# Fitting a nanobody to a bacterial PUA domain

A protein surface that mixes charged and nonpolar groups poses an awkward chemical problem. A binder gains by covering the nonpolar patches, but any charge it hides from water needs a new partner. The target here, a bacterial PUA domain-containing protein, offered such a surface: β-strands and neighbouring loops on which an arginine and a glutamate lay among aliphatic side chains. The binder was a 126-residue nanobody. Every structure and every conclusion about binding below came from computational prediction, not measurement.

Target sequence: MPKKGLAARERWIAFGTKPKGRISVDDGAKEALLNGKSLLSVGITVLEGNFETGDIVSVIDRESSEFARGKAGLSSKQLDKVKGSRYDKEIIHRDNIVIL

Starting nanobody: QVQLVESGGGLVQAGDSLRLSCAASGRTSSLNAMAWFRQAPGKEREFVAAISLEFDTTYYADSVRGRFTISKDNAKNTVNLRMNSLKSEDTAIYYCAARERPLPLYYRDPSRYDYWGQGTQVTVSS

Predicted complex (target, then binder):
Amino acid sequence: MPKKGLAARERWIAFGTKPKGRISVDDGAKEALLNGKSLLSVGITVLEGNFETGDIVSVIDRESSEFARGKAGLSSKQLDKVKGSRYDKEIIHRDNIVIL
Amino acid sequence: QVQLVESGGGLVQAGDSLRLSCAASGRTSSLNAMAWFRQAPGKEREFVAAISLEFDTTYYADSVRGRFTISKDNAKNTVNLRMNSLKSEDTAIYYCAARERPLPLYYRDPSRYDYWGQGTQVTVSS
Repeated sequence: MPKKGLAARERWIAFGTKPKGRISVDDGAKEALLNGKSLLSVGITVLEGNFETGDIVSVIDRESSEFARGKAGLSSKQLDKVKGSRYDKEIIHRDNIVIL
Repeated sequence: QVQLVESGGGLVQAGDSLRLSCAASGRTSSLNAMAWFRQAPGKEREFVAAISLEFDTTYYADSVRGRFTISKDNAKNTVNLRMNSLKSEDTAIYYCAARERPLPLYYRDPSRYDYWGQGTQVTVSS
């Protein structure tokens, strides 16, 4: 994935601050994110770190490789309650996801 | 490239507390996670606890939640397991394990860990 062409907002998400946490996702969620979709709770497998809504988090695949970063739409405590289950709100909105 | 050495095992009575330590040496900056497993006689090695070294997030087996605490000491490259309210069923050889990559979905699976200690015996008499 080329780094060229990132808007200023996307550069801030990807490089402007250190992630406050890390979200592991399954293959279906990785595919969805690569196709420009938002991150949903059902695709989340492991959470690390303590973060609040609005914090930047790292997103890793099942091989533990970072492939995205995003601005969390929930706190880590809220997300821990719903991860892996249906939840009506996106965990990270697509406009707040940067593919690395 | 990483060596792990457990210590702190011993013989205690039910209800007692014990602290295990795992000292890591070598290329320890490459580690992302550490864990404790245990193996009782005649049983498979089972997960006890894990810690993310980057974020300090901890994970526990249901059988030990609330009684055991995993923690790290960055100054000594050491991960500790404080074991309170010990029961006879906690009797086992306790092994320290470590991995270079972040904790995967299957972090309870021993095959997902790259480095292992030789173990320390914990025996809980009633």

Residues are numbered sequentially along each chain, without an antibody numbering scheme. In the starting model, the nanobody's CDR2 loop lay over target Lys20 to Arg22 and Val46 to Gly49. CDR1 reached target Arg22, while CDR3 met target Arg22, Thr45, Ile60 and Glu63 to Ser65. Each design was made from, and compared with, the best one so far, called the parent. All changes were in the binder.

## CDR3 and the loop around target Ser64

Giving the binder R101S resulted in a predicted loss of binding. In CDR3, Arg101 had rested against target Ser64 and formed hydrogen bonds to Ser65 and the backbone of Glu63. With serine, no reliable model of the complex emerged. The short side chain probably could not reach partners that mattered in this parent, and the change was dropped.

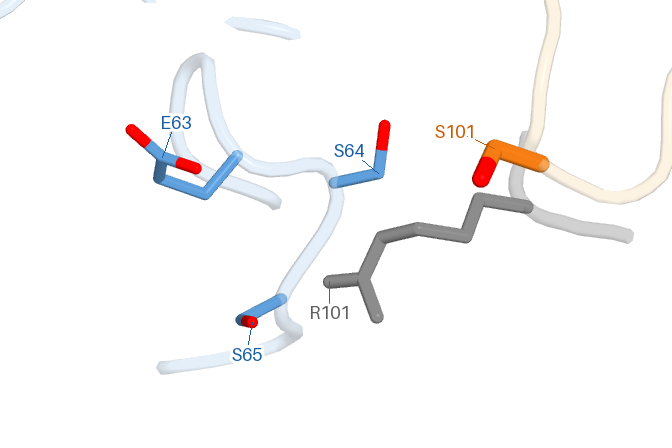
R101S beside target Glu63, Ser64 and Ser65, with the old side chain gray, the new one orange and target residues blue. In every panel, a dashed line is a polar contact in that particular model; the description keeps to bonds found in a majority of the models.

## CDR2 and the strand bearing target Glu48

The binder was altered by S52N, and its predicted grip loosened. Binder Ser52 had lain against target Glu48 and hydrogen-bonded to it. Asparagine can also donate to a carboxylate, but its amide is larger and reaches farther, which may have spoiled the geometry. Its placement on the target was uncertain, and serine stayed.

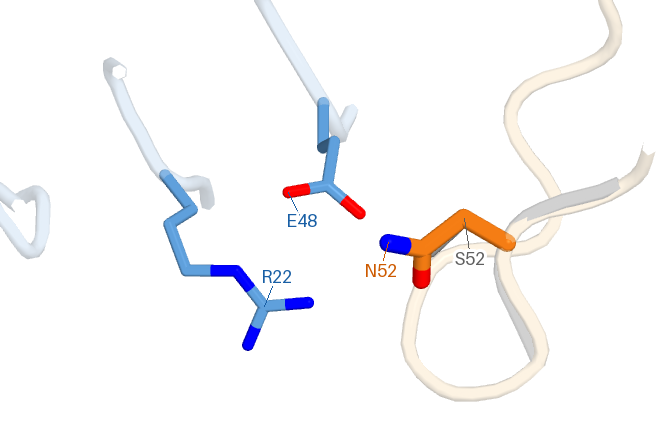
S52N, laid onto the parent's pose, with target Arg22 and Glu48.

Carrying S52T, the binder was expected to attach less firmly. Threonine preserved the hydroxyl available to target Glu48 and added only a methyl group, yet the model could not settle on a binding mode. Together with the asparagine result, this suggested little spare room around binder Ser52.

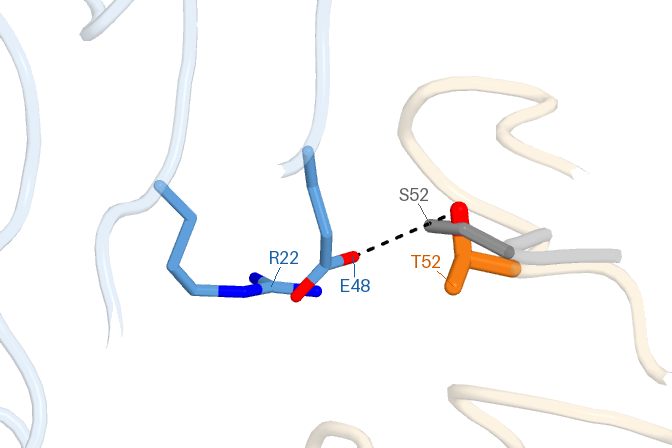
S52T near target Arg22 and Glu48.

Introducing T57Q led to a computed loss of binding. Binder Thr57, also in CDR2, had pressed against target Glu48 and made a hydrogen bond to the backbone of Gly49. Glutamine carries its polar group on a longer, more flexible arm, perhaps ill suited to so close a partner. No dependable complex was obtained.

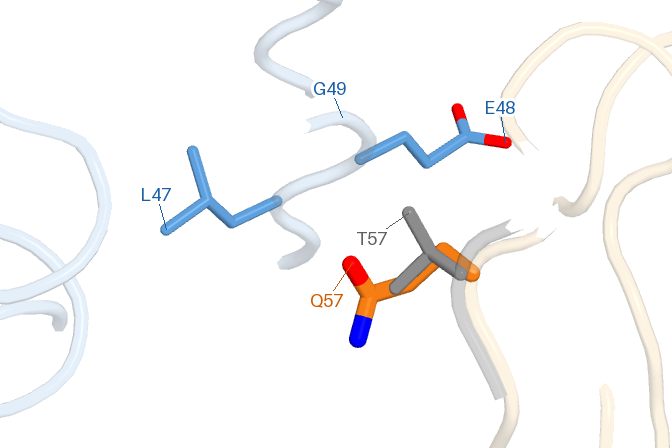
T57Q alongside target Leu47, Glu48 and Gly49.

With T57G, the modelled grip slackened, and the binder's position was again unresolved. Glycine had no side chain to lay against target Glu48 or offer to Gly49. Since both lengthening and removing the side chain fared worse, threonine's compact shape and hydroxyl seemed well matched to the spot.

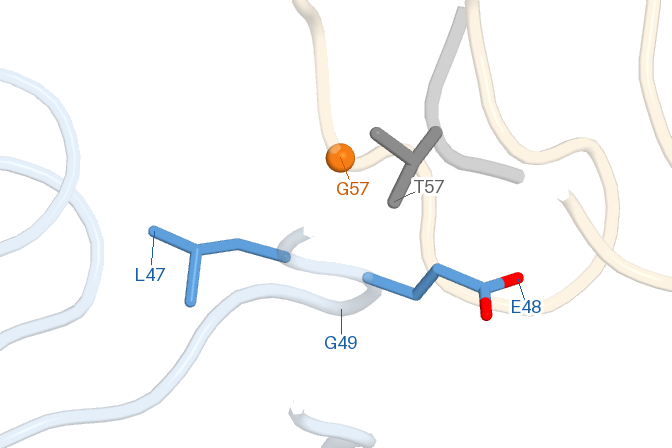
T57G with target Leu47, Glu48 and Gly49.

Bearing T57I and L103D together, the binder was predicted to hold less firmly. Isoleucine kept the branching of Thr57 but lacked its hydroxyl. In CDR3, Leu103 had only grazed target Ser24, Val46 and Glu48, and aspartate could have brought a like charge near that glutamate. Without a trustworthy pose, either change might have been responsible, and neither was kept.

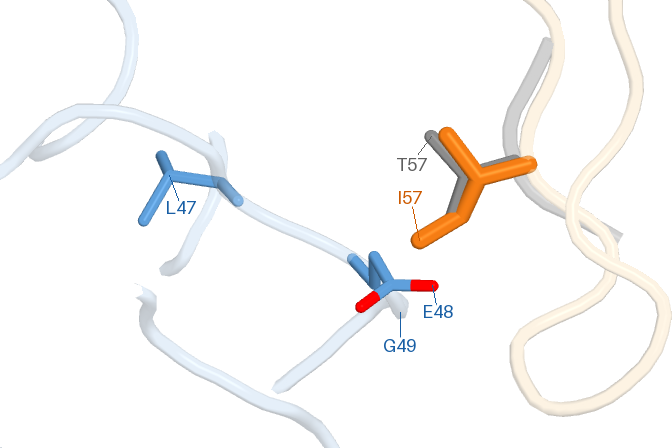
T57I, superimposed on the parent's pose, beside target Leu47, Glu48 and Gly49.

When the binder took on Y59W, the result was a large improvement in predicted binding. Tyr59 of CDR2 had leaned on target Val46 and hydrogen-bonded to the backbone of Leu47. Tryptophan gave up both contacts and settled against Glu48. Its broad ring may have covered the glutamate's methylene groups, complementing binder Ser52, Phe55 and Thr57 around the same residue. Losing a hydrogen bond was thus compatible with a better interface, and this design became the parent.

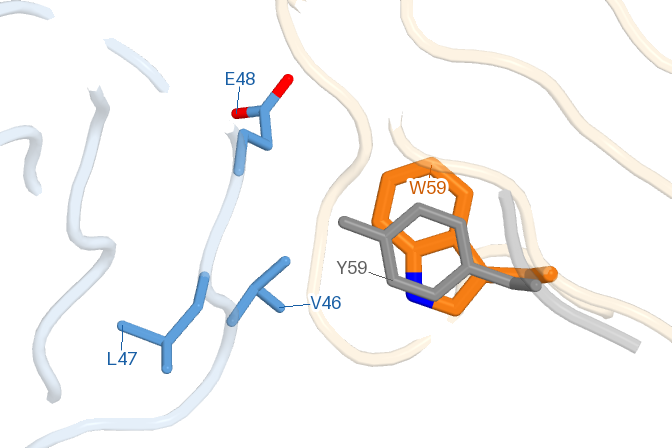
Y59W next to target Val46, Leu47 and Glu48.

## The surface from target Arg22 to Thr45 and Gly49

The binder was altered by F55W and L105I, and its expected grip loosened greatly. Phe55 in CDR2 had spread across target Lys20, Gly21, Arg22, Glu48 and Gly49, while Leu105 in CDR3 had touched Thr45. A larger ring might have overfilled the first site, or branching nearer the backbone might have disturbed the second. The complex was too uncertain to tell, and both changes were discarded.

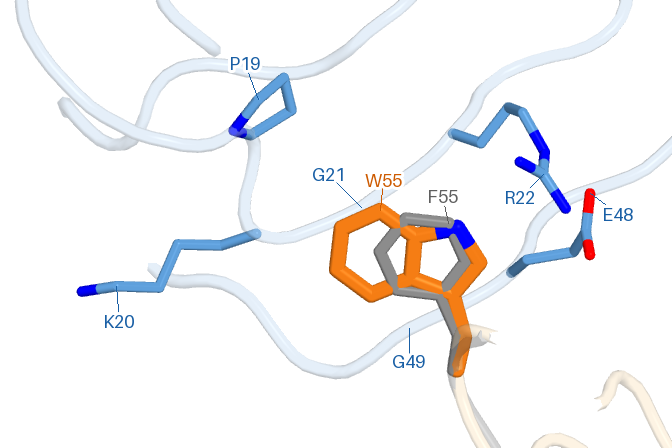
F55W, placed on the parent's pose, with target Pro19 to Arg22, Glu48 and Gly49.

Carrying L105K, the binder was predicted to attach more firmly. Lysine lay against target Thr45 just as leucine had, presumably using its methylene chain while its charged tip stayed in water. Elsewhere, binder Arg101 lost its hydrogen bond to target Ser65. These contacts did not explain the gain, but Lys105 joined Trp59 in the new parent.

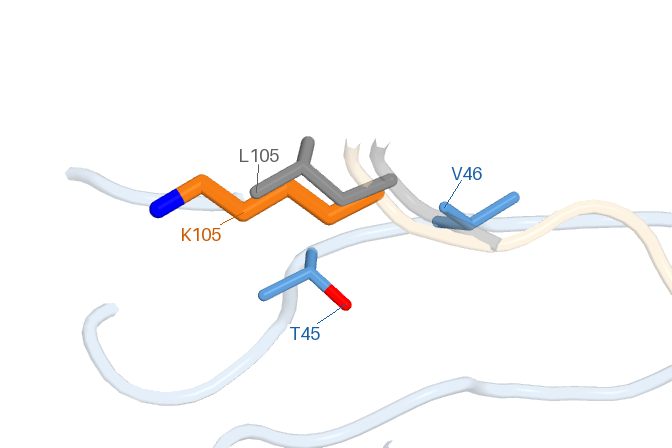
L105K near target Thr45 and Val46.

Taking on P102Y brought a large predicted loss of binding. Pro102 in CDR3 had nestled against target Arg22, Ile60 and Ser64, with its backbone hydrogen-bonded to Ser64. Tyrosine added bulk and removed the ring that restrains the backbone, either of which could have upset the fit. No credible pose was found, and proline remained.

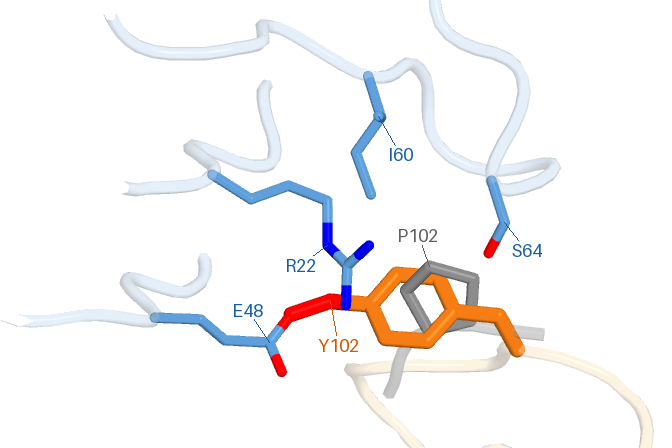
P102Y among target Arg22, Glu48, Ile60 and Ser64.

With F55S and T57P, the computed grip became much looser, leaving no well-defined complex. Serine removed the aromatic face that had covered target Lys20 to Arg22, Glu48 and Gly49. Proline removed the hydroxyl beside Gly49 and constrained the CDR2 backbone. Their separate costs were unknown, and the parent stood.

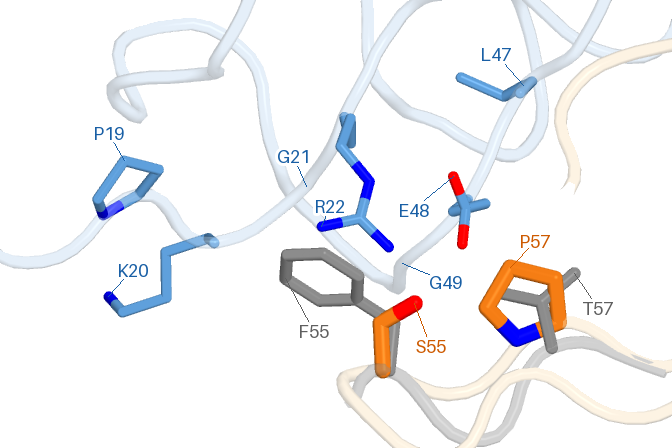
F55S and T57P, laid onto the parent's pose, with target Pro19 to Arg22 and Leu47 to Gly49.

## CDR3 at the margin of the site

Carrying R101S and Y107F, the binder was expected to attach more firmly. Arg101 had still rested on target Ser64 and bonded to the backbone of Glu63, whereas Ser101 merely brushed Ser64. Neither tyrosine nor phenylalanine at binder position 107 made lasting contact with the target, so the contacts left the gain unexplained.

R101S alone had weakened predicted binding in the starting nanobody. This time Trp59, Lys105 and Phe107 accompanied it, and Arg101 had already lost its bond to target Ser65, perhaps making it easier to spare. Neither change could be credited individually. Both were carried into the new parent, a reminder that a substitution's effect can depend on the rest of the sequence.

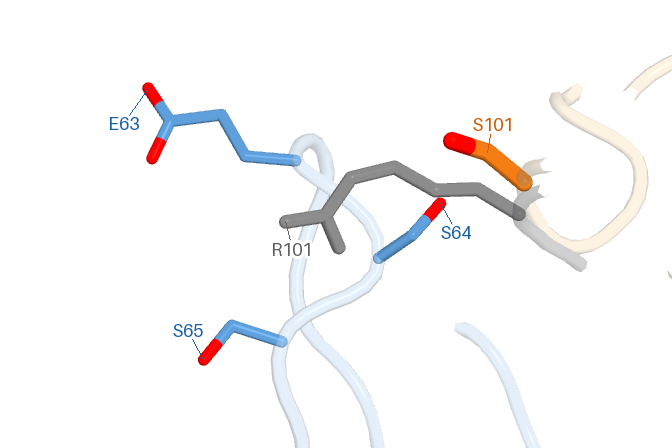
R101S beside target Glu63, Ser64 and Ser65.

Introducing R99L resulted in a large modelled loss of binding, with no reliable placement of the binder. Arg99 had made only glancing contact with target Ser64, too little to account for the effect. It may have helped to shape CDR3 from within the nanobody, and it was retained.

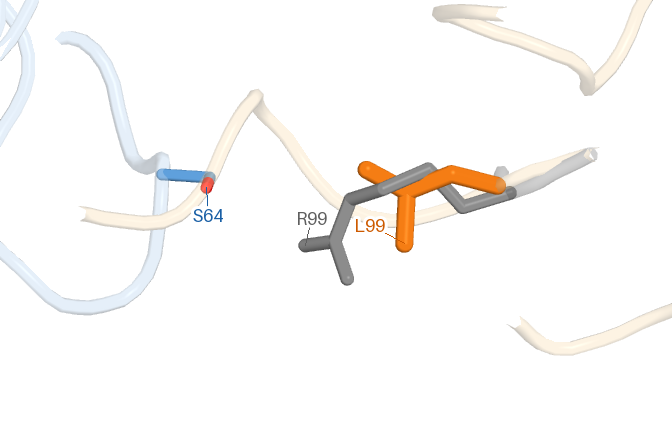
R99L, overlaid on the parent's pose, near target Ser64.

## The loops around target Arg22 and Glu48

The binder was altered by S52P, and its predicted grip weakened sharply. Proline could not donate the hydrogen bond that Ser52 had made to target Glu48, and its ring might have distorted CDR2. As with asparagine and threonine, the binding mode was unresolved, consistent with a need for a very small donor.

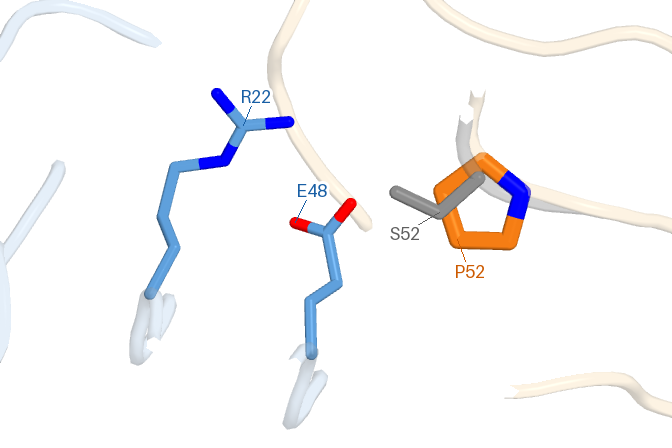
S52P, set onto the parent's pose, with target Arg22 and Glu48.

Bearing S52R and P102W, the binder was computed to attach far less firmly. Arginine might seem a natural partner for target Glu48, but it is much longer than the serine that had fitted there. Tryptophan likewise put a large ring where proline had met target Arg22, Ile60 and Ser64. Crowding was plausible at both positions, although the uncertain model could not apportion the loss, and the pair was set aside.

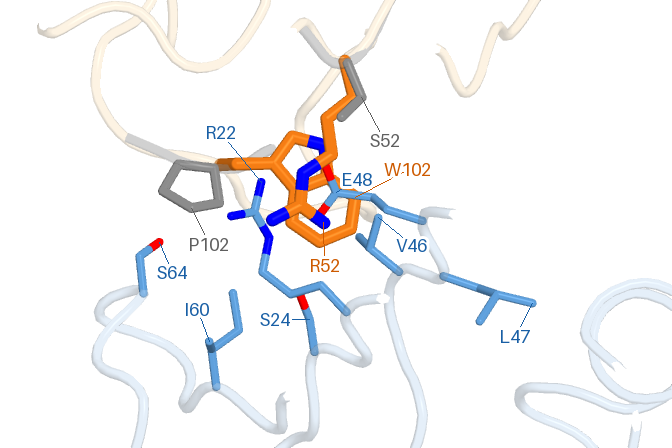
S52R and P102W, laid onto the parent's pose, with target residues including Arg22, Glu48, Ile60 and Ser64.

When the binder took on F55Y, the result was a large loss of predicted binding. Only a hydroxyl had been added to the ring that lay over target Lys20 to Arg22, Glu48 and Gly49, yet no convincing complex remained. The hydroxyl may have lacked room or a polar partner. Phenylalanine stayed, its exact size and nonpolar character apparently suiting this patch.

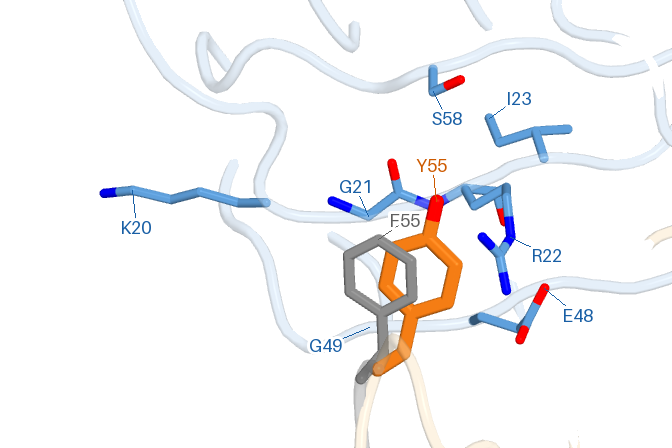
F55Y, superimposed on the parent's pose, with target residues including Lys20, Gly21, Arg22, Glu48 and Gly49.

With E54V and P104R, the expected grip loosened greatly, and the binder could not be placed with confidence. Valine removed the charge with which Glu54 of CDR2 had formed a salt bridge to target Arg22. Pro104 had only skimmed target Val46, but may have stiffened CDR3. The missing charge partner was an appealing explanation, though it was not tested alone. Neither change was adopted.

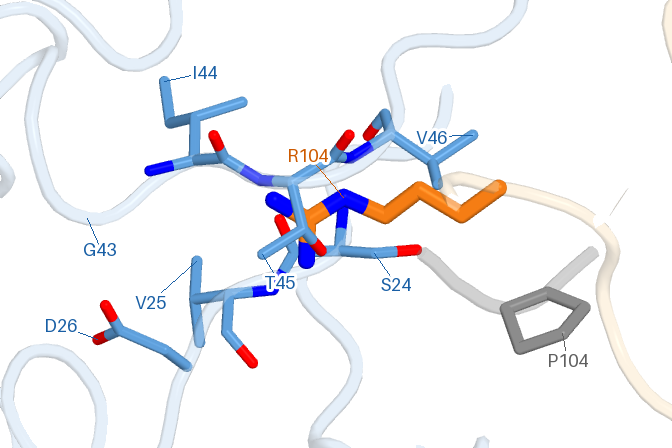
P104R, placed on the parent's pose, near target Ser24 to Asp26 and Gly43 to Val46.

Carrying P102E, the binder was predicted to attach much less firmly. Glutamate could in principle have paired with target Arg22, but it replaced a compact nonpolar ring that also lay against Ile60 and Ser64. No dependable pose resulted. Since aromatic replacements had also fared poorly, proline's shape and rigidity seemed the likelier requirement.

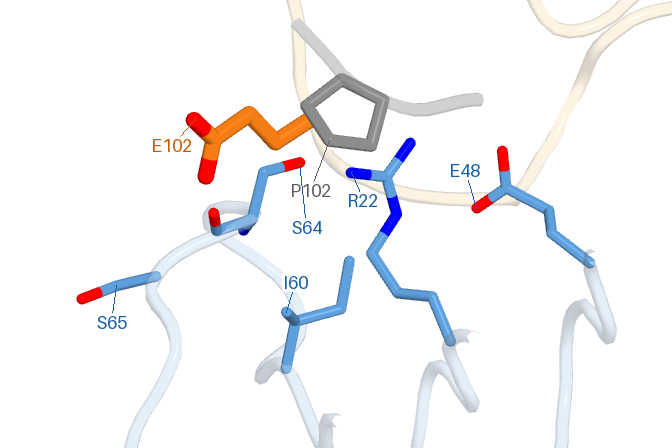
P102E with target Arg22, Glu48, Ile60, Ser64 and Ser65.

Taking on N32I and P102K led to a large computed loss of binding. Asn32 in CDR1 had hydrogen-bonded to target Arg22, which an isoleucine side chain cannot do. Lysine replaced the proline lying against Arg22, Ile60 and Ser64, potentially setting a positive charge beside the arginine. The complex was poorly defined, the two effects could not be separated, and the parent was kept.

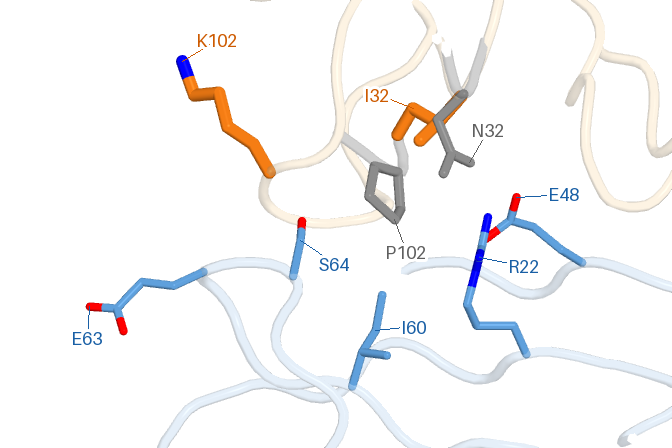
N32I and P102K, laid onto the parent's pose, with target Arg22, Glu48, Ile60, Glu63 and Ser64.

## What the target asked of a binder

The best design carried Y59W, R101S, L105K and Y107F. Its predicted binding was far better than that of the starting nanobody, although its interface was modelled with only moderate confidence.

Final nanobody: QVQLVESGGGLVQAGDSLRLSCAASGRTSSLNAMAWFRQAPGKEREFVAAISLEFDTTWYADSVRGRFTISKDNAKNTVNLRMNSLKSEDTAIYYCAARESPLPKYFRDPSRYDYWGQGTQVTVSS

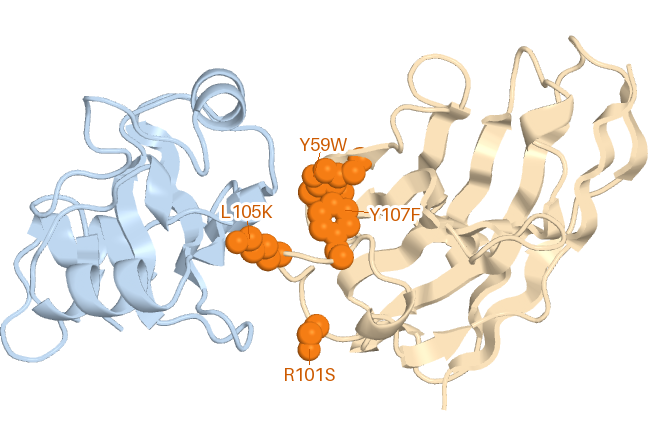
The final complex, with the target pale blue, the binder pale orange and side chains that differ from the start shown as orange spheres.

The predictions favored a close fit around target Glu48 and Arg22. Around Glu48, they preferred a small hydroxyl at binder position 52, a threonine at 57 that also reached the backbone of Gly49, and the broad ring of tryptophan at 59, which gave the largest predicted gain. Phenylalanine at binder position 55 spanned both charged residues, and a compact, rigid proline at 102 fitted against target Arg22, Ile60 and Ser64. Binder Asn32 and Glu54 supplied a hydrogen bond and a salt bridge to Arg22, though neither was changed alone.

The margins allowed more freedom. The predictions favored lysine over leucine at binder position 105, beside target Thr45, and accepted Ser101 with Phe107 once Trp59 and Lys105 were present. They argued against added bulk at positions 52 and 55, loss of the hydroxyl at 57, and aromatic or charged replacements for Pro102. They also favored keeping binder Arg99, whose slight contact with the target was a poor guide to the cost of replacing it.